Minibinder designs against Paenibacillus acireductone dioxygenase

The target is the Fe(2+)-requiring acireductone dioxygenase from Paenibacillus.

Target sequence: MAKLRIRGTAEPVEGSAIGIFLEEQGVYYERWEGNHTPFAYDDRLLLTEEEKAELLRIYEHRIADFAKRRGYKQWDIVILSDQTPDMLQKFGSLHYHLDDEVRIVLGGGGVFTIKREDGTGYFELTAVAGDVVVVPARRPHAFRLAEQPQFIVVRLFEGEASSVTYKADDPSFHVN

Starting binder sequence: GEFTEEELARMAYSAYFEAMESGRFKYRPGGMSREEKRDIIKDYQEDHDITFTEDEIEIIIKYL

The predicted pose of the binder on its target:
Amino acid sequence: MAKLRIRGTAEPVEGSAIGIFLEEQGVYYERWEGNHTPFAYDDRLLLTEEEKAELLRIYEHRIADFAKRRGYKQWDIVILSDQTPDMLQKFGSLHYHLDDEVRIVLGGGGVFTIKREDGTGYFELTAVAGDVVVVPARRPHAFRLAEQPQFIVVRLFEGEASSVTYKADDPSFHVN
Amino acid sequence: GEFTEEELARMAYSAYFEAMESGRFKYRPGGMSREEKRDIIKDYQEDHDITFTEDEIEIIIKYL
């Protein structure tokens, strides 16, 4: 289950308030429940192409149904860990994309620090296996690993999209 | 070569992300052909002034 904290507050957002807040922020969220986490991958820090293909095949129907419902055309799998330090550093800086950032979490966990829609600050969304998160186009955000050693995720794209990252500069943003 | 498999795997991930971010490569269903993978590796070698052996290229391909 995802966790949510608004920066500058002492208490996390809990229960049904999480979904209400995310909807107000334009952040799409759903959770894929069940025992379909076939993870001998819990301690993996890197994946081969064959391992990524196996994971895609296992989730193929769910990914395709979600993509059809939402209009996504392409997807891949990536892993982030301390064995991908350049990517962690890059995504850990405040940035944005011109398309939605669409993530289906397959393993591990990550923290998305996302600028609030009204511009008044940031919130942190911790996503773990089973969580599906969409950060809307042009929304400044940053990423870090959660408690887990890695983050294994399906990325979905709206068509000809590439993973182009634009730097955002906001003096009020603090890496924390 | 002079690189371990873990180092080559890390460089494969960097090469993939650089290709995607630059817009030089757009992901498509069905994955990449071997030729496309070699193109990504060639760009990475040029951008980073690195020359991989053929054995090292085969390891990188395994992670692309």
């Amino acid at each position: 289950m995802a966790k949510l904290r608004i920066r500058g507050t002492a208490e996390p957002v809990e229960g049904s308030a999480i979904g209400i807040f995310l909807e107000e922020q334009g952040v799409y969220y759903e959770r894929w429940e069940g025992n379909h986490t076939p993870f001998a991958y819990d301690d993996r820090l890197l994946l081969t192409e064959e391992e990524k293909a196996e994971l895609l095949r296992i989730y193929e129907h769910r990914i395709a149904d979600f993509a059809k419902r939402r209009g996504y055309k392409q997807w891949d799998i990536v892993i982030l860990s301390d064995q991908t330090p350049d990517m962690l550093q890059k995504f850990g800086s405040l940035h944005y994309h011109l398309d939605d950032e669409v993530r289906i979490v397959l393993g591990g966990g990550g923290v998305f620090t996302i600028k609030r829609e009204d511009g008044t600050g940031y919130f942190e969304l911790t996503a773990v296996a089973g969580d599906v998160v969409v950060v809307p186009a042009r929304r400044p955000h940053a990423f870090r690993l959660a408690e887990q050693p890695q983050f294994i995720v399906v990325r979905l794209f709206e068509g000809e999209a590439s993973s182009v990252t634009y730097k955002a500069d906001d003096p009020s943003f603090h890496v924390n | 070569g002079e690189f371990t498999e873990e180092e080559l795997a890390r460089m494969a991930y960097s090469a993939y992300f650089e290709a995607m971010e630059s817009g030089r490569f757009k992901y498509r269903p069905g994955g990449m052909s071997r030729e496309e993978k070699r193109d990504i590796i060639k760009d990475y070698q040029e951008d980073h002034d690195i020359t991989f052996t053929e054995d090292e290229i085969e390891i990188i391909i395994k992670y692309l």

Every structure and effect described here comes from a model's assessment of the predicted interface, not from measurement.

The first design makes the binder change p.Met20Phe in helix 1, where methionine rests against target Phe157. Predicted binding is reduced, so the starting sequence remains the parent, the best design so far. Phenylalanine keeps that contact and adds target Ser163, so the contacts do not explain the loss.

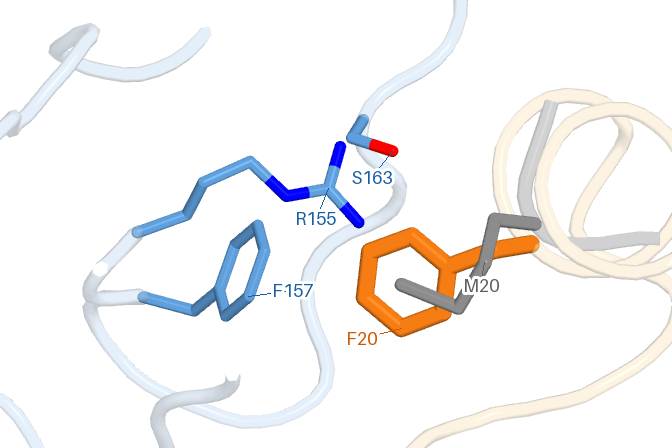
Binder p.Met20Phe near target Arg155, Phe157 and Ser163, with the old side chain gray, the new one orange and target residues blue. Throughout, dashed lines are the polar contacts of just the one model drawn; only those that persist from model to model count as bonds in the text.

The change p.Tyr16Arg replaces a helix 1 tyrosine that hydrogen-bonds to target Asp76. It is predicted to strengthen binding, and this design becomes the parent. Arg16 forms a salt bridge with target Glu49, and the pose shifts. Binder Phe17 leaves target Val78, Leu80 and Phe91 for Asp86 and Lys90, while binder Lys26 pairs with target Glu160. The gain may come from the new charge pairs, the repositioning or both.

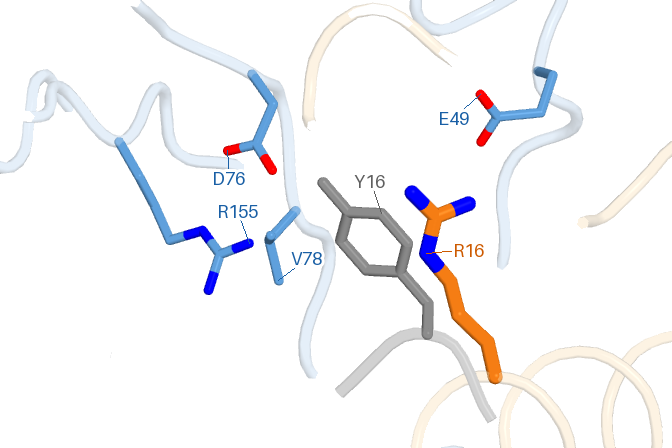
Binder p.Tyr16Arg with target Glu49, Asp76, Val78 and Arg155.

At the binder's C-terminus, p.Leu64Tyr alters a leucine that only grazes target Glu49. The design is much less likely to bind, by the model. Tyrosine brushes target Glu49 and Lys52, perhaps adding bulk where there is little to pack against.

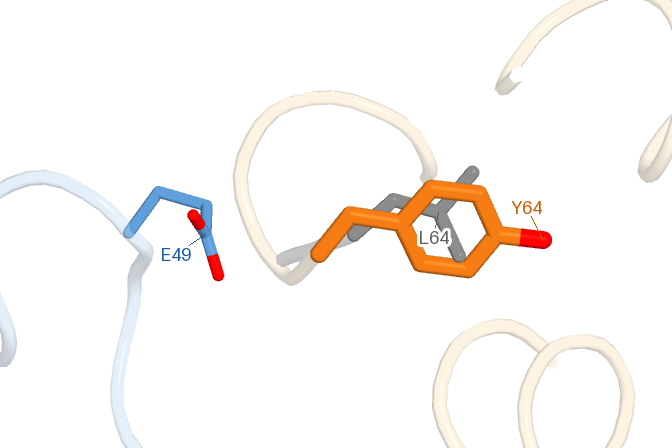
Binder p.Leu64Tyr beside target Glu49.

In helix 1, p.Glu21Ala removes a glutamate that lies against target Lys90 and forms a salt bridge with it. Predicted binding is sharply reduced. Alanine has no lasting contact with the target, and the bridge from binder Lys26 to target Glu160 also disappears. The lost packing and charge pairing probably account for the drop.

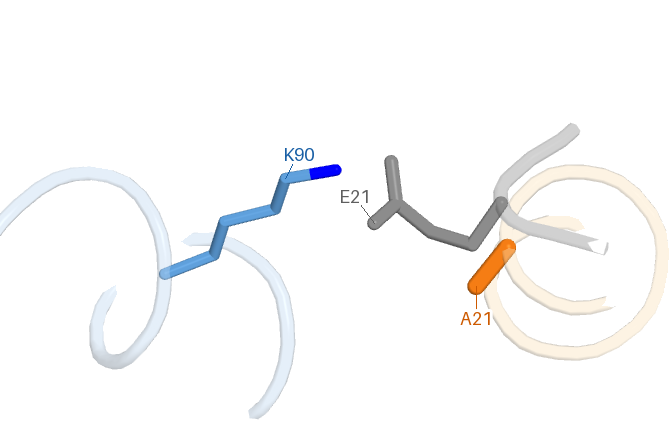
Binder p.Glu21Ala beside target Lys90.

With p.Phe17His, the change falls on the ring that sits against target Asp86, Met87 and Lys90. It is predicted to be strongly deleterious. The model cannot place the binder reliably, suggesting that a smaller, more polar ring is a poor partner for the methionine and the hydrocarbon stem of the lysine.

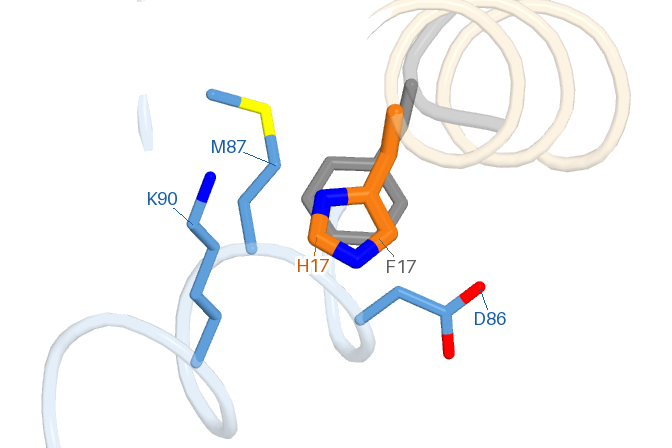
Binder p.Phe17His with target Asp86, Met87 and Lys90.

The change p.Ala9Leu enlarges a helix 1 residue in faint contact with target Leu46. This design is predicted to bind far more weakly. No dependable binding arrangement emerges, possibly because leucine needs more room than the interface leaves here.

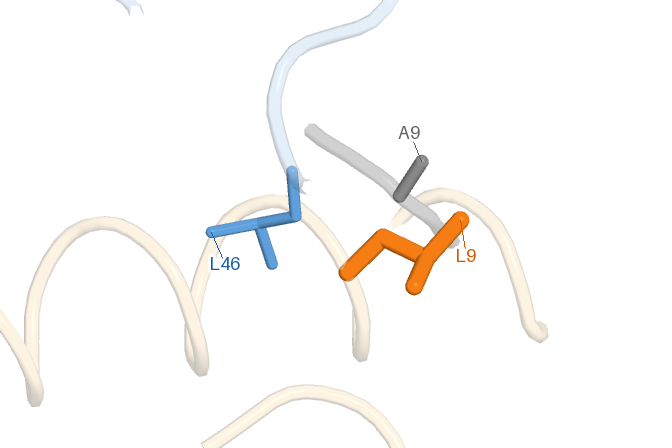
Binder p.Ala9Leu beside target Leu46.

Next, p.Phe17Arg puts a flexible, charged side chain in place of the ring touching target Asp86, Met87 and Lys90. Predicted binding is greatly reduced, and the binder's placement becomes uncertain. Arginine could in principle pair with Asp86, but this result and the histidine one suggest that the patch favors nonpolar packing.

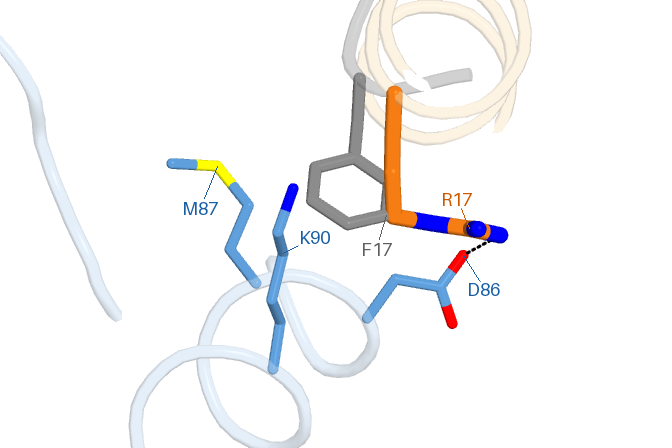
Binder p.Phe17Arg with target Asp86, Met87 and Lys90.

The change p.Tyr13Phe takes the hydroxyl from a helix 1 tyrosine that nestles against target Leu46, Ile79 and Thr84 and hydrogen-bonds to the backbone of target Leu47. By the model, the design is far less likely to bind. It has no well-defined docking position. Since only the hydroxyl differs, its hydrogen bond probably helps anchor the helix.

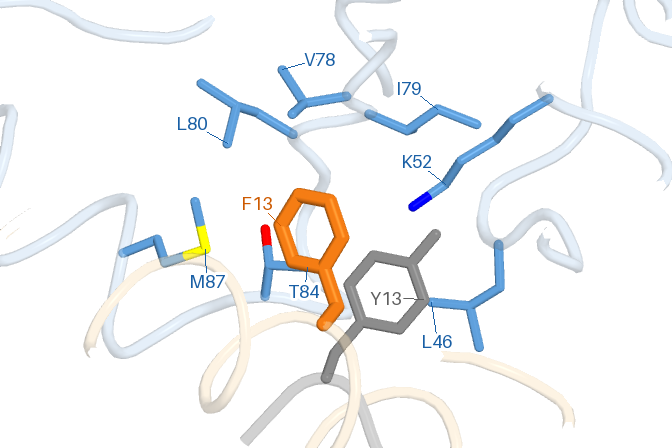
Binder p.Tyr13Phe among target residues including Leu46, Ile79 and Thr84.

In helix 3, p.Tyr63Asn replaces a ring lying on target Leu47 and Thr48. The change is predicted to weaken binding severely. The model no longer settles on a complex, plausibly because the short, polar asparagine cannot cover this target loop.

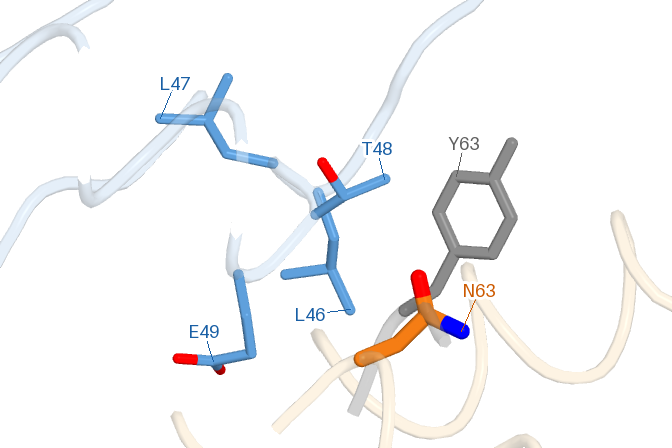
Binder p.Tyr63Asn with target Leu46, Leu47, Thr48 and Glu49.

The binder loop change p.Tyr27Trp exchanges a tyrosine that, in the parent, hydrogen-bonds to target Arg155 and leans on Arg155 and Ala161. Predicted binding is improved, and Trp27 is carried forward with Arg16. Tryptophan spreads across target Gln74, Asp76, Phe157 and Ala161 and hydrogen-bonds to Asp76. Its broad ring and NH donor appear to suit this mixed aromatic and polar surface.

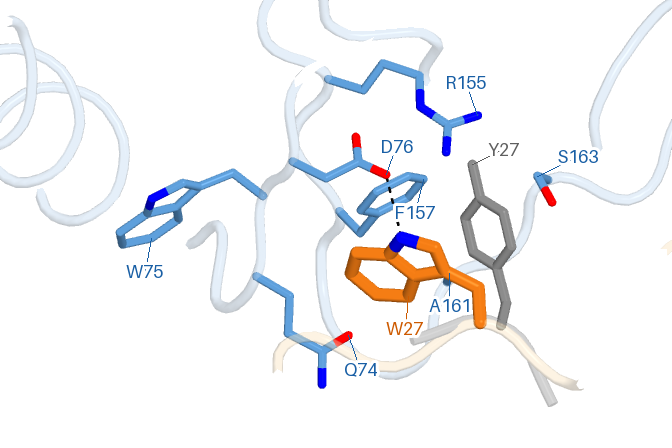
Binder p.Tyr27Trp among target residues including Gln74, Asp76, Arg155, Phe157 and Ala161.

The change p.Glu21Asp shortens the acid that both packs and pairs with target Lys90. The design is predicted to bind much more weakly. The salt bridge survives, but the packing does not. Binder Trp27 also loses its hydrogen bond to target Asp76, although binder Lys26 gains contact with target Glu160. Charge alone seems insufficient without glutamate's reach.

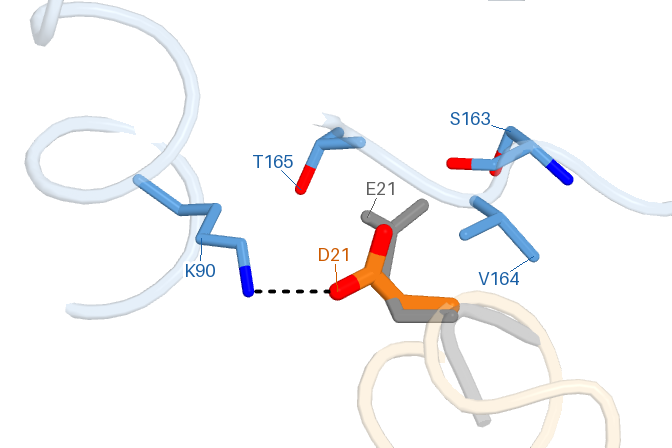
Binder p.Glu21Asp near target Lys90, Ser163, Val164 and Thr165, with the old binder overlaid on the new pose.

With p.Ala9Ile, a branched side chain replaces the alanine that skims target Leu46. This is predicted to be deleterious. Isoleucine does pack against Leu46, but binder Tyr13 loses contact with target Ile79, and hydrogen bonds vanish from binder Arg10 to target Gln83 and from binder Trp27 to target Asp76. As with leucine, extra bulk may keep the binder from seating closely.

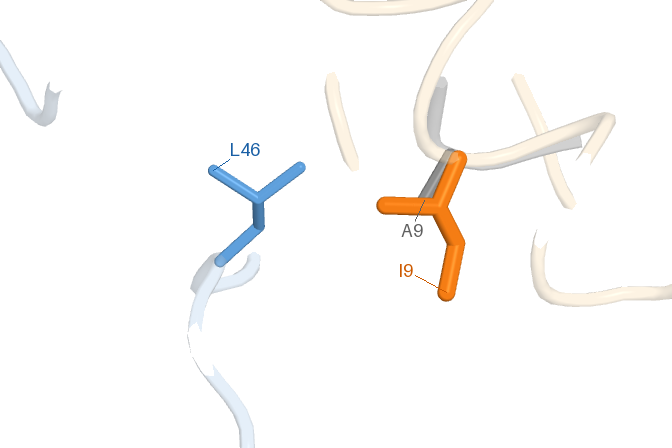
Binder p.Ala9Ile beside target Leu46.

In helix 3, p.Lys62Leu alters a residue whose backbone hydrogen-bonds to the backbone of target Glu49. Predicted binding is greatly reduced. That bond persists, and binder Tyr13 gains one to target Lys52, so the contacts offer no clear cause. Losing positive charge near Glu49 is one possibility.

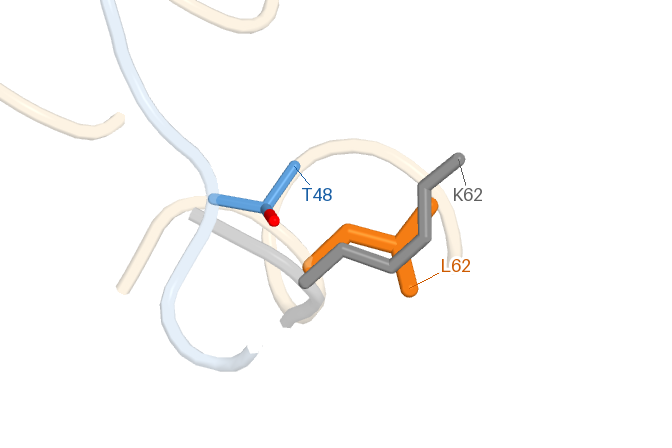
Binder p.Lys62Leu beside target Thr48.

The change p.Tyr13Trp enlarges the ring that meets target Leu46, Ile79 and Thr84 and bonds to the Leu47 backbone. It is predicted to be highly deleterious. The binding geometry is left unresolved, likely because tryptophan reproduces neither tyrosine's shape nor the position of its hydroxyl.

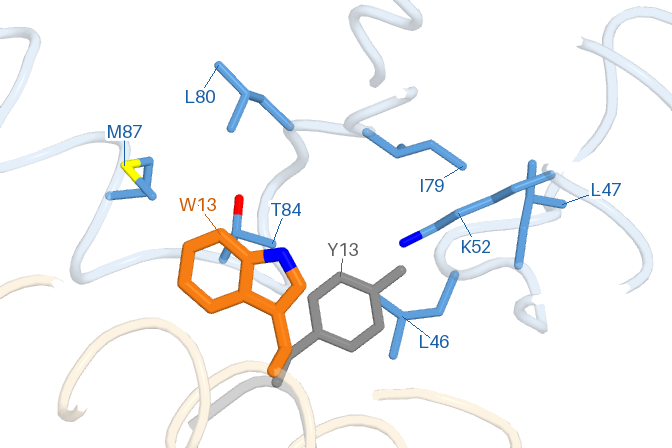
Binder p.Tyr13Trp among target residues including Leu46, Leu47, Ile79 and Thr84.

At the same site, p.Tyr13Met substitutes a flexible chain for the tyrosine held by target Leu46, Leu47, Ile79 and Thr84. The model makes this design much less likely to bind. Methionine still touches Leu46 and Thr84 but lacks the Ile79 contact and the backbone hydrogen bond. Partial hydrophobic packing is apparently not enough.

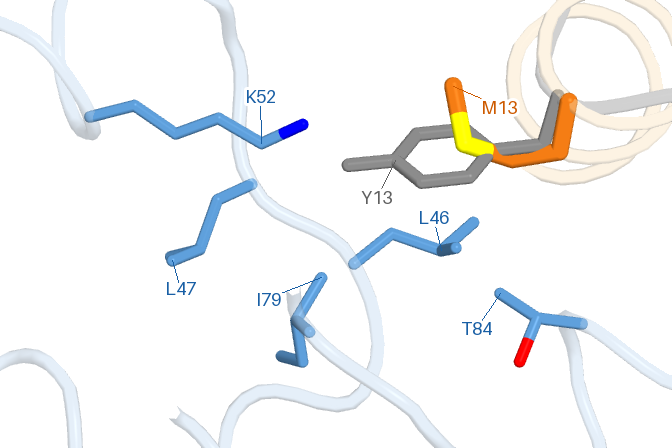
Binder p.Tyr13Met with target Leu46, Leu47, Lys52, Ile79 and Thr84.

The change p.Leu64Ala trims the terminal leucine that grazes target Glu49. The design is predicted to bind more tightly and becomes the parent, retaining Arg16 and Trp27. Alanine makes the same marginal contact, so no new interaction explains the gain. A small residue may simply be easier to accommodate at this edge.

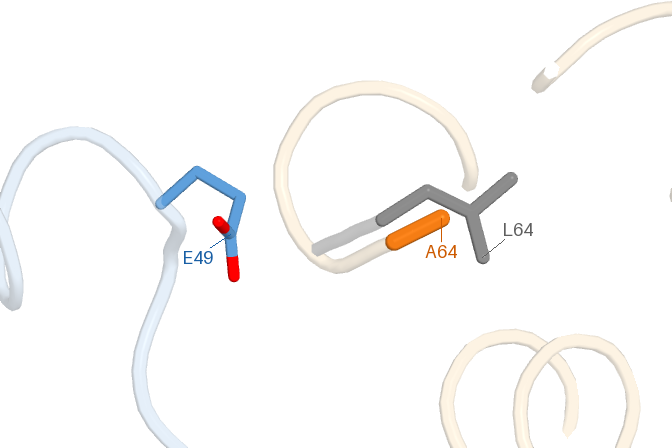
Binder p.Leu64Ala beside target Glu49.

One residue earlier, p.Tyr63Gly removes a side chain that now covers target Leu46, Leu47 and Thr48. Predicted binding is sharply reduced. As with asparagine, the model finds no reliable placement, which points to a need for the ring's packing. Glycine may also loosen the end of helix 3.

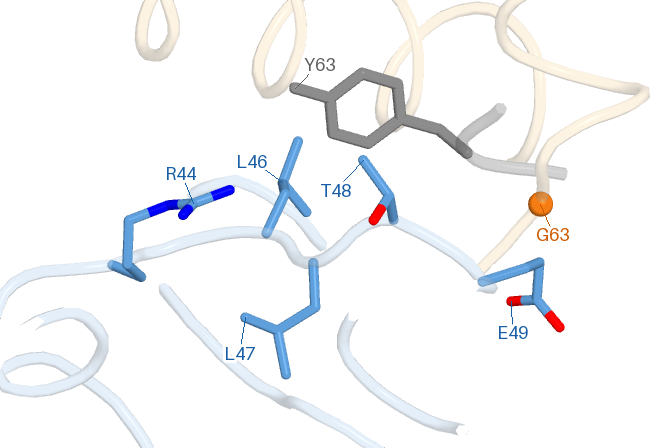
Binder p.Tyr63Gly overlaid on the earlier design's pose, with target Arg44, Leu46, Leu47, Thr48 and Glu49.

With p.Glu21Trp, an aromatic residue replaces the glutamate that packs and pairs with target Lys90. The change is predicted to weaken binding. Tryptophan lies against target Lys90 and Thr165 but cannot form the salt bridge. Target Asp86 gains a hydrogen bond from binder Ser14, yet also comes close to the like-charged binder Glu18. The added contacts seem not to repay the poorer electrostatics.

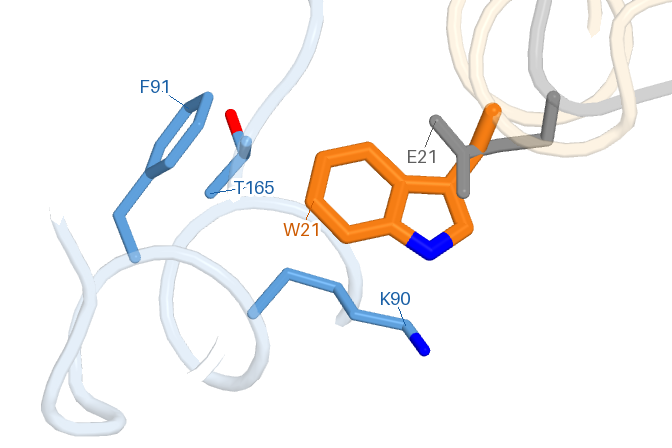
Binder p.Glu21Trp with target Lys90, Phe91 and Thr165.

The change p.Ala64Lys puts a long, positive side chain in place of the alanine lightly touching target Glu49. Predicted binding is reduced. Lysine makes only glancing contact with Glu49 and forms no salt bridge, consistent with small size mattering more than charge here.

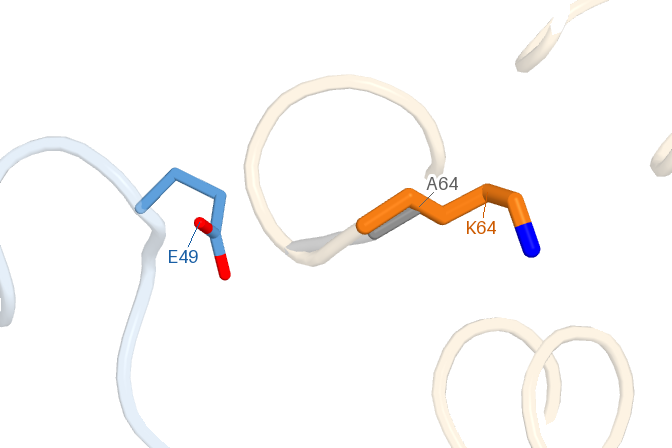
Binder p.Ala64Lys beside target Glu49.

The best design overall is p.Tyr16Arg/p.Tyr27Trp/p.Leu64Ala. It is predicted to bind far more tightly than the starting binder, and its interface is modelled with confidence.

Final binder sequence: GEFTEEELARMAYSARFEAMESGRFKWRPGGMSREEKRDIIKDYQEDHDITFTEDEIEIIIKYA

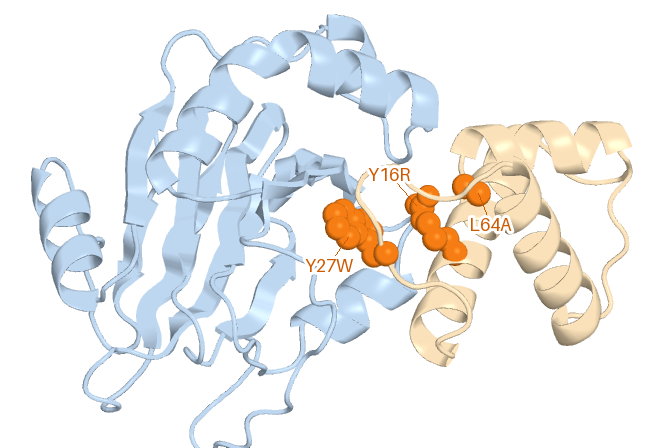
The whole final complex, with the target pale blue, the binder pale orange and the side chains that differ from the start as orange spheres.

The predictions favor a binder with aromatic anchors fitted to separate patches of this target. Binder position 13 needs tyrosine, with its ring against target Leu46, Ile79 and Thr84 and its hydroxyl bonded to the Leu47 backbone. Binder position 17 favors nonpolar phenylalanine against target Asp86, Met87 and Lys90, and position 63 favors tyrosine across target Leu46 to Thr48. At binder position 27, tryptophan is preferred to tyrosine, covering target Gln74 and Phe157 while hydrogen-bonding to Asp76.

Around these anchors, the model favors long charged side chains: binder Arg16 for target Glu49, and binder Glu21 for target Lys90. Binder Lys62 and Met20 are each preferred to the one replacement tried, for unclear reasons. Binder Arg10 and Pro29 contact target Gln83 and Gln74, respectively, but remain untested. The predictions argue against bulk at binder positions 9 and 64, where alanine does best, against polar or very small substitutes for the aromatic anchors, and against giving up the Tyr13 hydroxyl or either the length or the charge of Glu21.